User: Which surface of the target, a DUF3576 domain-containing protein from Alphaproteobacteria, does this nanobody cover?

Target: MLGSGPRATAPDAGIGVNAFLWRASLDTLSFMPLEQIDPFGGVIITDWYANPEAPEERFKATVYVLDSRLRADALSVQLFRQARNPSTGDWTDVVVDQGTRIQVENAILTRARQMRISQLPGS

Starting nanobody: QLQLVESGGGLVQAGGSMRLSCAASGSLFMYVMGWHRQAPGKQRELVAAIFFAETYYDDSVKGRFTISRDNTKNTVYLQMNSLKVEDTAVYYCARKSIFDDDYSYWGQGTQVTVSS

Predicted structure:
Amino acid sequence: MLGSGPRATAPDAGIGVNAFLWRASLDTLSFMPLEQIDPFGGVIITDWYANPEAPEERFKATVYVLDSRLRADALSVQLFRQARNPSTGDWTDVVVDQGTRIQVENAILTRARQMRISQLPGS
Amino acid sequence: QLQLVESGGGLVQAGGSMRLSCAASGSLFMYVMGWHRQAPGKQRELVAAIFFAETYYDDSVKGRFTISRDNTKNTVYLQMNSLKVEDTAVYYCARKSIFDDDYSYWGQGTQVTVSS
């Protein structure tokens, strides 16, 4: 089976979000725990993830797929980053550069285009 | 601490092929991985980089080199085809956080020698 999330049917019939952007977003964020998936609304919200080798930092992503067409402006990524204060153990927000967000968006878009080429339109 | 170990280098005839591997001791998720090289008497230069599906290649290697990654093995590869004598260098694997401007972890390097 698709390995689909517990609450969502895979969007396959143009339900307002591009299927390749949706699939590419899930594929790109696959290491991250998912908090909410709404394929109808085109929203993916992850939980916090920390690489095991760098547990003092964690990050979280929210992805919006905004259009049924495979376009750069149909994808919006928000990134959140925190660092743990070694003295208190509390997490403190760390600014995420705009270029970093764009780099993740571009990676998803590139993956989506690769998936489209391999599967042809109308799938 | 993250360790990067390169392998696959050696001697190869011009026109030949070689594949380099870079094994990471930790996850590559949300990191840019780059192959750099340094020929004797020259500055280190970025040859190829990869971030998820996005790749970059220096103009001198486009069409001949291919960077790829296997996240299940935490390994990055550099497939080098149509090798030229000027490709002779020590090749280094490096990692950059998506949140940083510079590569911060480097492997020891692997020698690639292309004979004419």
């Amino acid at each position: 089976m698709l390995g689909s999330g517990p609450r969502a049917t895979a969007p396959d019939a143009g339900i307002g979000v591009n299927a390749f952007l949706w699939r590419a977003s899930l594929d790109t964020l696959s290491f991250m725990p998912l908090e909410q998936i709404d394929p109808f609304g085109g929203v993916i919200i992850t939980d916090w993830y920390a690489n095991p080798e760098a547990p003092e930092e964690r990050f979280k992503a929210t992805v919006y797929v905004l259009d049924s067409r495979l376009r750069a402006d149909a994808l919006s990524v928000q990134l959140f980053r925190q660092a743990r204060n070694p003295s208190t153990g509390d997490w403190t927000d760390v600014v995420v550069d705009q270029g970093t967000r764009i780099q993740v968006e571009n990676a998803i878009l590139t993956r989506a285009r690769q998936m489209r080429i391999s599967q042809l339109p109308g799938s | 601490q993250l360790q990067l170990v390169e392998s696959g280098g050696g001697l190869v005839q011009a026109g030949g092929s070689m594949r380099l591997s870079c094994a990471a001791s930790g996850s590559l998720f949300m990191y840019v991985m780059g192959w750099h090289r340094q020929a004797p008497g020259k500055q280190r230069e970025l040859v190829a980089a990869i971030f998820f599906a996005e790749t970059y290649y220096d103009d001198s290697v486009k069409g001949r080199f291919t960077i790829s990654r296997d996240n299940t093995k935490n390994t990055v590869y550099l497939q080098m085809n149509s090798l030229k004598v000027e490709d002779t260098a020590v090749y280094y694997c490096a990692r950059k956080s998506i949140f940083d401007d510079d590569y911060s972890y480097w492997g020891q390097g692997t020698q690639v020698t292309v004979s004419s």

Expert: It covers a helix running from target Thr100 to Arg111, a patch around Thr28 and Phe31, strand residues Phe59 and Arg81, and a loop bearing Asn51 and Glu53. Numbering is sequential along each chain, not by an antibody scheme. All structures and binding effects here are computed, so they are plausible guesses rather than measurements.

User: What does Phe29Asn + Glu54Val do to the binder in the first trial?

Expert: Predicted affinity increases, and this becomes the running best. In CDR1, Phe29 lies against target Leu29, Phe31, Met32, Tyr49 and Phe59; the smaller Asn keeps only Phe31, which binder Met30 now also reaches. In CDR2, Val54 replaces a hydrogen bond to target Thr110 with nonpolar contact. The contacts do not readily explain the gain.

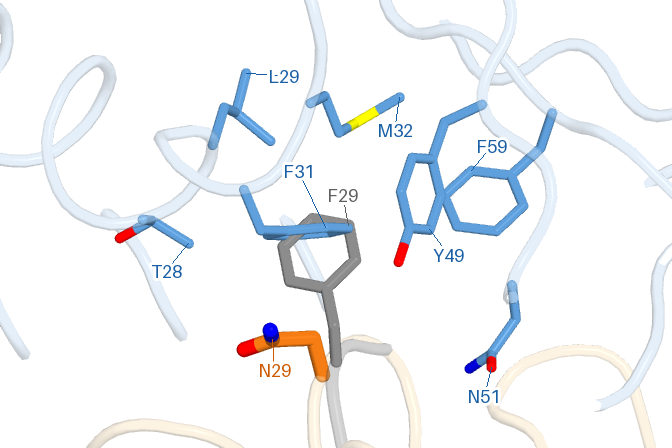
Phe29Asn near target Phe31, Tyr49 and Phe59, with the old side chain gray, the new one orange and target residues blue. Here and below, any dashes link polar atoms that lie close in one sampled model; the discussion ignores those that don't recur across predictions.

User: How does Phe51Leu + Phe52Leu compare with that?

Expert: It is strongly disfavored by the calculation. In the running best, binder Phe51 rests on target Gln103, Val104 and Ala107, and binder Phe52 on target Thr28 and Ala107. The variant cannot be placed reliably, suggesting that one or both CDR2 rings supply a broad surface that leucine lacks.

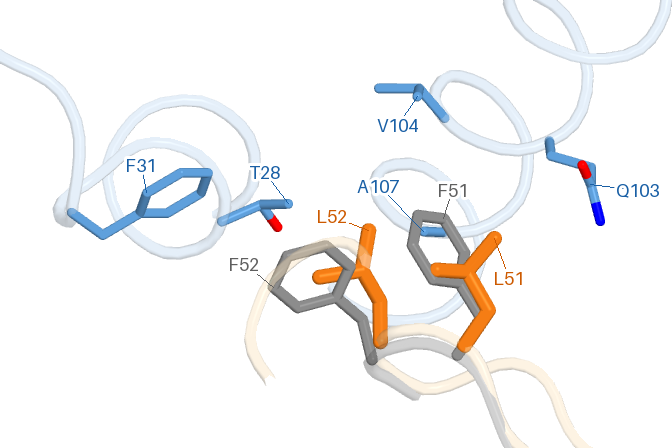
Phe51Leu + Phe52Leu laid onto the earlier design's pose, near target Thr28, Val104 and Ala107.

User: And Asn29Tyr + Ile98Leu?

Expert: Predicted affinity decreases sharply. Beforehand, Asn29 touches target Phe31, while Ile98 in CDR3 sits against target Thr100 and hydrogen-bonds to it through the backbone. No dependable arrangement emerges afterward, so the cause is unclear.

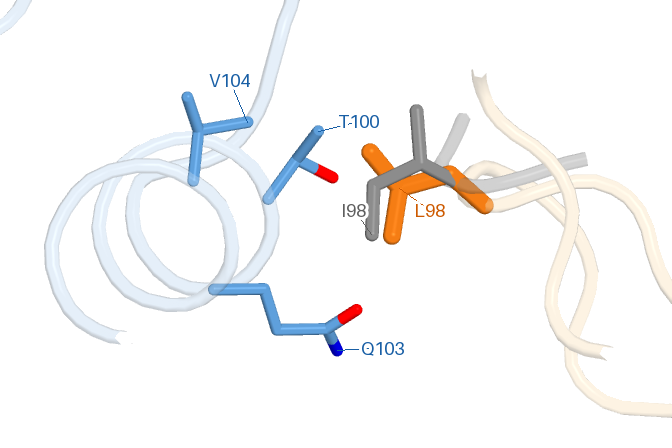
Ile98Leu beside target Thr100, Gln103 and Val104.

User: What about Phe99Trp + Asp102Glu, both in CDR3?

Expert: The pair is expected to help and is carried forward. Trp99 keeps the phenylalanine's contacts with target Phe59, Arg81, Val96 and Thr100, and adds Leu79. Binder position 102 has no lasting contact either way. The larger ring plausibly fills this site better, although the trial does not separate the edits.

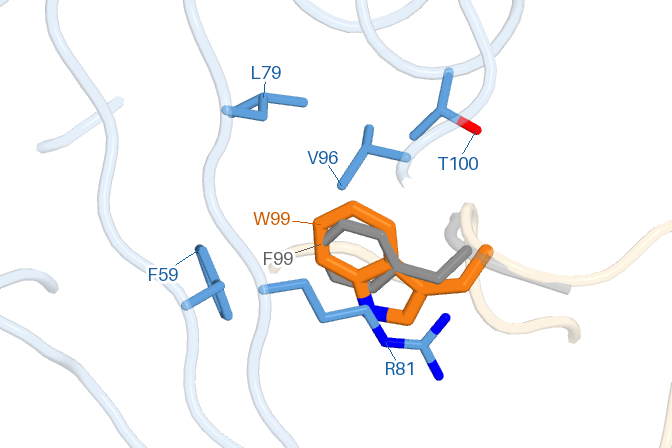
Phe99Trp among target Phe59, Leu79, Arg81 and Val96.

User: What happens with Val54Ala + Tyr56Asp?

Expert: The calculation favors it, making it the new running best. Val54 touches target Ala107 and Thr110, whereas the shorter alanine reaches only Ala107. Binder position 56, also in CDR2, makes no persistent contact before or after. Nothing in these contacts accounts for the improvement.

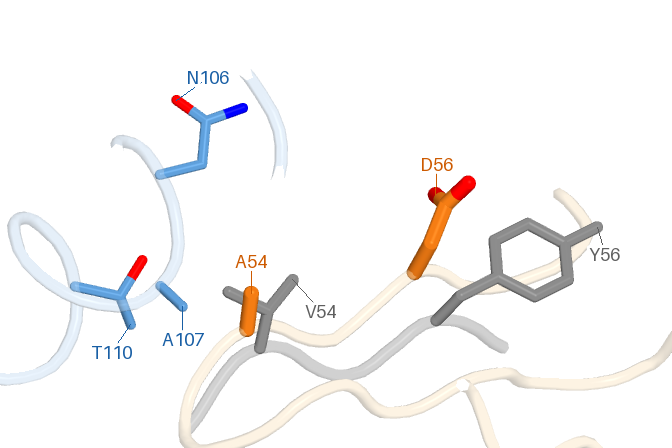
Val54Ala + Tyr56Asp with target Asn106, Ala107 and Thr110.

User: How does Tyr31Arg + Ile98Leu fare?

Expert: Predicted affinity decreases. Tyr31 in CDR1 hydrogen-bonds to target Asn51; arginine merely touches it and forms a salt bridge with target Glu53, which binder Arg95 loses. The arginines may compete for that charge. Leu98 gains target Gln103 but loses the backbone bond to Thr100, and binder Trp99 leaves target Leu79. New bonds from binder Ser27 and Asn29 to target Asn51 apparently do not compensate.

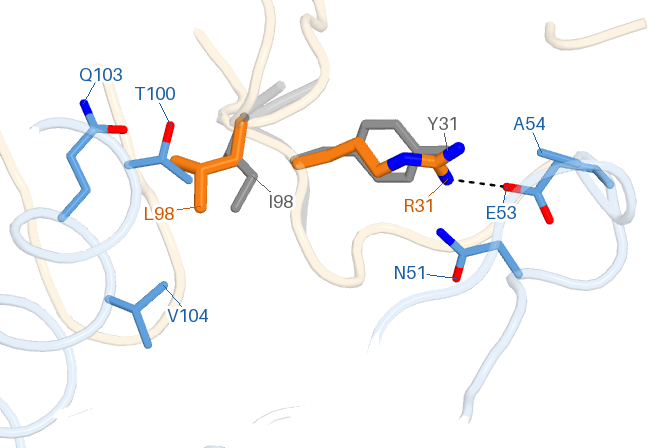
Tyr31Arg + Ile98Leu with target Asn51, Glu53, Thr100 and Gln103.

User: And Asn29Tyr + Met30Phe in CDR1?

Expert: This is expected to hurt. Tyr29 touches target Phe31 just as asparagine does, and Phe30 adds target Val104 to methionine's contacts with Phe31 and Phe59. However, binder Ile98 loses its backbone bond to target Thr100, perhaps because the extra bulk nudges CDR3.

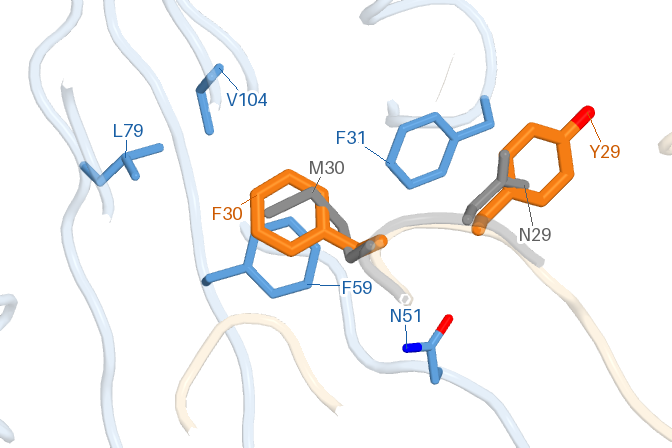
Asn29Tyr + Met30Phe near target Phe31, Phe59 and Val104.

User: What does Phe51Ile + Arg95Ala give?

Expert: The calculation disfavors it. Ile51 retains target Gln103 and Ala107 but misses Val104, and Ala95 in CDR3 has no charge to pair with target Glu53. Binder Tyr31 loses its hydrogen bond, and binder Phe52 and Ala53 lose some helix contact. New contacts elsewhere, including CDR1 with target Tyr49, suggest a shifted fit.

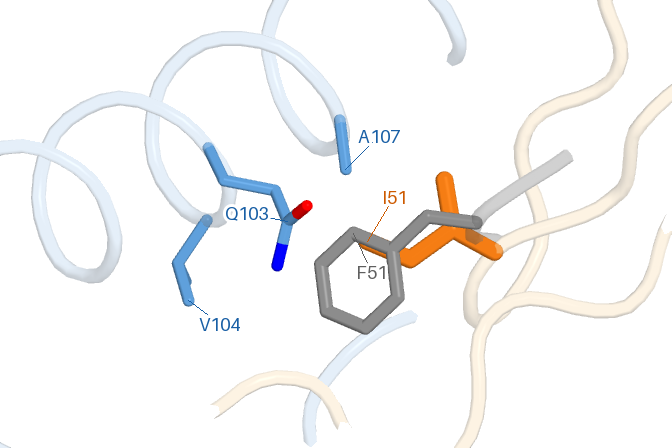
Phe51Ile against target Gln103, Val104 and Ala107.

User: What about Ala53Trp + Trp99Asp?

Expert: It is expected to hurt badly, and the binder has no trustworthy placement. Ala53 in CDR2 ordinarily nestles against target Thr110 and Arg111, where tryptophan may not fit. Aspartate also puts a small, charged group where Trp99 meets the hydrophobic target residues Phe59, Leu79 and Val96. Either edit could be responsible.

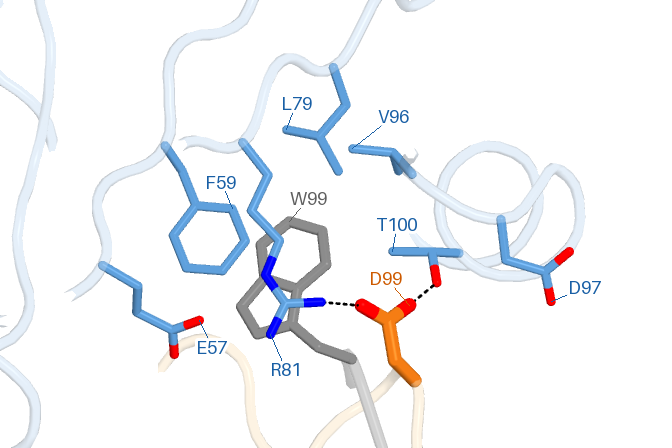
Trp99Asp with target Phe59, Leu79, Arg81 and Val96.

User: How does Tyr31Phe + Phe52Tyr do?

Expert: Predicted affinity is about unchanged, so the running best stays. Without its hydroxyl, binder position 31 touches target Asn51 but cannot hydrogen-bond to it. Tyr52 gains a bond to the backbone of target Thr28 while losing target Phe31, and binder Ala54 leaves target Ala107. Gains and losses may cancel, or each may matter little.

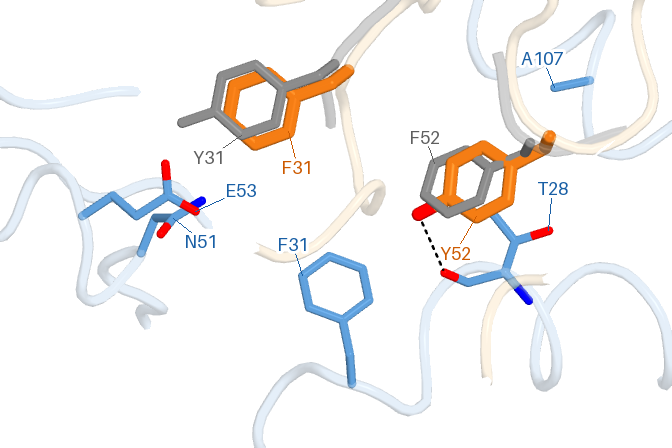
Tyr31Phe + Phe52Tyr near target Thr28, Phe31, Asn51 and Ala107.

User: And Phe52Met + Arg95Lys?

Expert: Here predicted affinity decreases. Met52 still meets target Thr28, Phe31 and Ala107, and Lys95 preserves the salt bridge to target Glu53. Target Asn51 switches its hydrogen bond from binder Tyr31 to the backbone of binder Asn29. Such similar contacts explain little, though flexible methionine may fit less snugly than a ring.

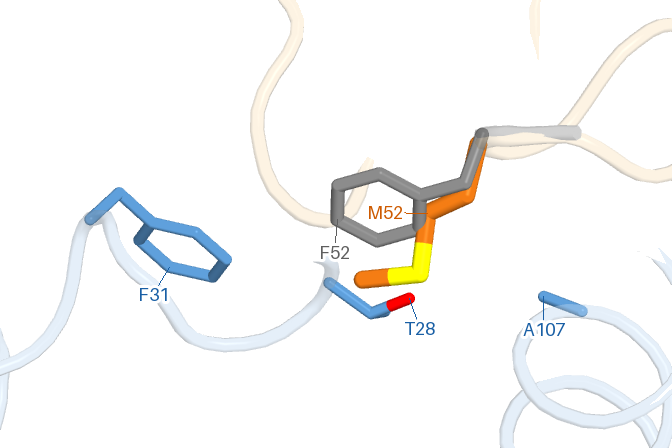
Phe52Met beside target Thr28, Phe31 and Ala107.

User: What comes of Ala54Tyr + Trp99Glu?

Expert: The calculation strongly disfavors it. Glu99 makes a salt bridge with target Arg81 and hydrogen bonds to Thr100 and the Asp97 backbone, but gives up Phe59, Leu79 and Val96. Tyr54 adds target Asn106, and target Asn51 again swaps binder Tyr31 for Asn29. Polar bonds probably cannot repay the lost hydrophobic burial, since charged groups must shed water to form them.

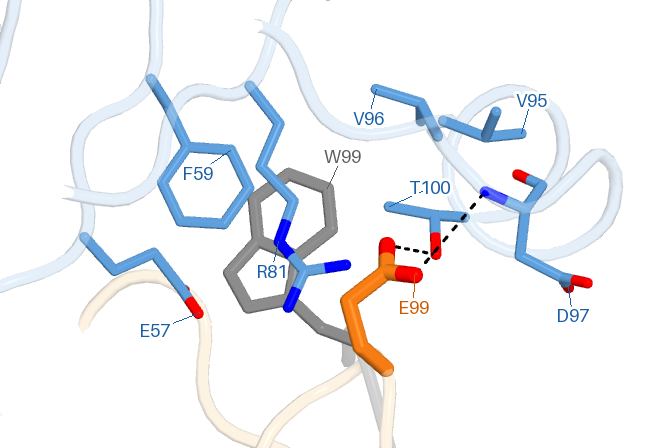
Trp99Glu among target Phe59, Arg81, Asp97 and Thr100.

User: How about Asn29Ile + Trp99Val?

Expert: A large decrease in predicted affinity follows. The variant's position is too uncertain to tell whether Ile29 keeps asparagine's contact with target Phe31. Valine is hydrophobic but probably too short to span target Phe59, Leu79 and Val96 as tryptophan does.

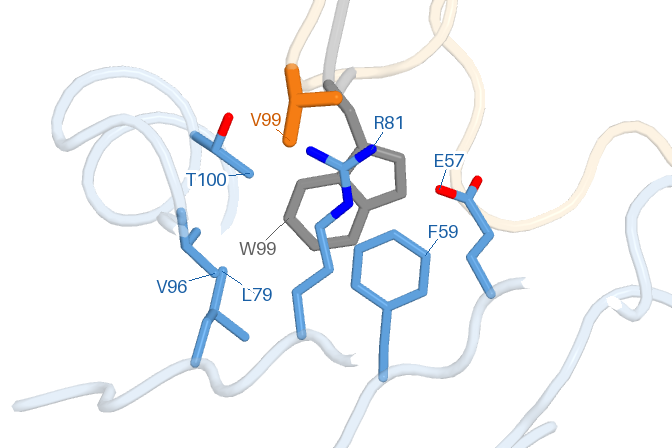
Trp99Val with target Phe59, Leu79 and Val96.

User: What does Met30Phe + Ala53Thr do?

Expert: It is expected to hurt considerably. Phe30 again adds target Val104. Thr53 hydrogen-bonds to target Gln114 but abandons alanine's contacts with Thr110 and Arg111, while binder Ala54 picks up target Thr110. A branched side chain may be too bulky to sit so close to the helix, though Met30Phe may share the blame.

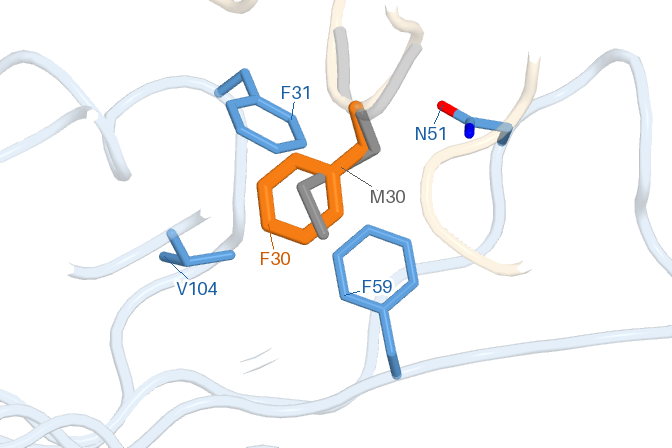
Met30Phe near target Phe31, Phe59 and Val104.

User: And Phe52Leu + Trp99Tyr?

Expert: Predicted affinity decreases steeply. Leu52 loses target Phe31 and Tyr99 loses target Leu79, each keeping its other partners. Binder Arg95 loses its salt bridge, and the bond to target Asn51 passes from binder Tyr31 to Asn29. Shrinking both side chains may loosen the wider interface.

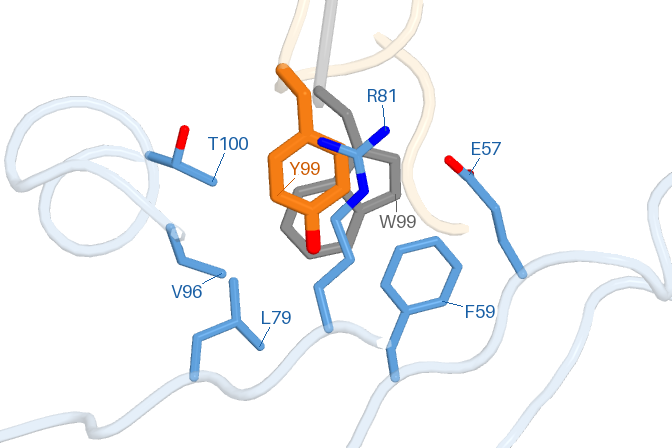
Trp99Tyr among target Phe59, Leu79 and Arg81.

User: What is the result of Asn29Leu + Ala53Gln?

Expert: This pair is heavily disfavored by the calculation. Leu29 keeps target Phe31 and adds a backbone hydrogen bond to target Asn51. Gln53 holds target Arg111 but loses Thr110, which again suggests little room for anything larger than alanine.

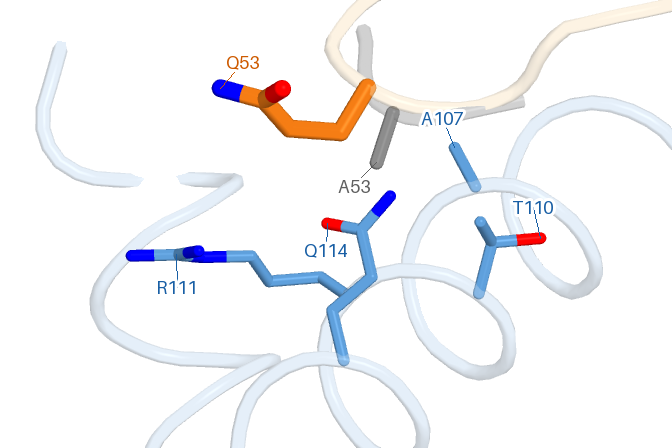
Ala53Gln beside target Thr110, Arg111 and Gln114.

User: How does Ser27Val + Trp99Gln fare?

Expert: It is expected to hurt greatly. In the running best, Ser27 in CDR1 makes a backbone hydrogen bond to target Glu53, and Trp99 fills the site around target Phe59 and Leu79. The variant settles into no convincing position. Polar glutamine is probably a poor substitute for that ring, but its effect is not isolated.

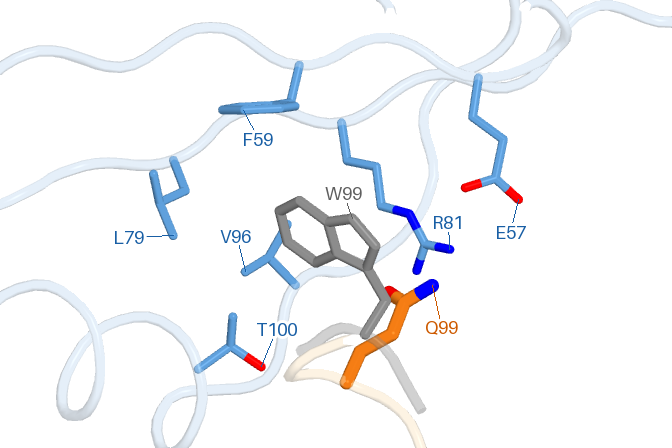
Trp99Gln laid onto the earlier design's pose, near target Phe59, Leu79 and Arg81.

User: Which design ranks highest overall?

Expert: The one carrying Phe29Asn + Glu54Ala + Tyr56Asp + Phe99Trp + Asp102Glu. Its predicted affinity is far above that of the start, and its interface is modelled with confidence.

Final nanobody: QLQLVESGGGLVQAGGSMRLSCAASGSLNMYVMGWHRQAPGKQRELVAAIFFAATDYDDSVKGRFTISRDNTKNTVYLQMNSLKVEDTAVYYCARKSIWDDEYSYWGQGTQVTVSS

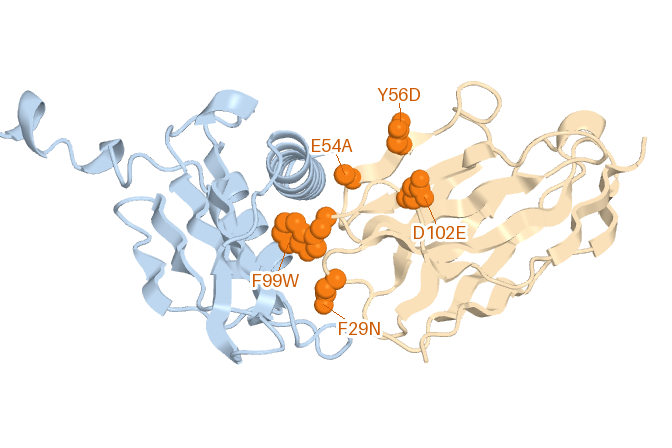
The whole final complex, with the target pale blue, the binder pale orange and side chains that differ from the start as orange spheres.

User: What does this target want from a binder?

Expert: Every trial pairs two edits, so preferences at single positions are inferences. The predictions favor a large aromatic at binder position 99, best of all tryptophan, reaching target Phe59, Leu79, Arg81 and Val96. They also favor rings at binder 51 and 52, against target Val104, Ala107 and Thr28, followed by small alanines at binder 53 and 54 along the helix.

Around that core, the favored design has Asn29 and Met30 against target Phe31, and Ile98 with its backbone bond to target Thr100. At the polar loop, binder Tyr31 meets target Asn51, where phenylalanine may also serve, and binder Arg95 pairs with target Glu53.

The predictions argue against small or charged residues at binder 99, nonaromatic replacements at 51 and 52, and added bulk at 30 or 53. A new hydrogen bond or salt bridge is not expected to help if it comes at the cost of that hydrophobic fit.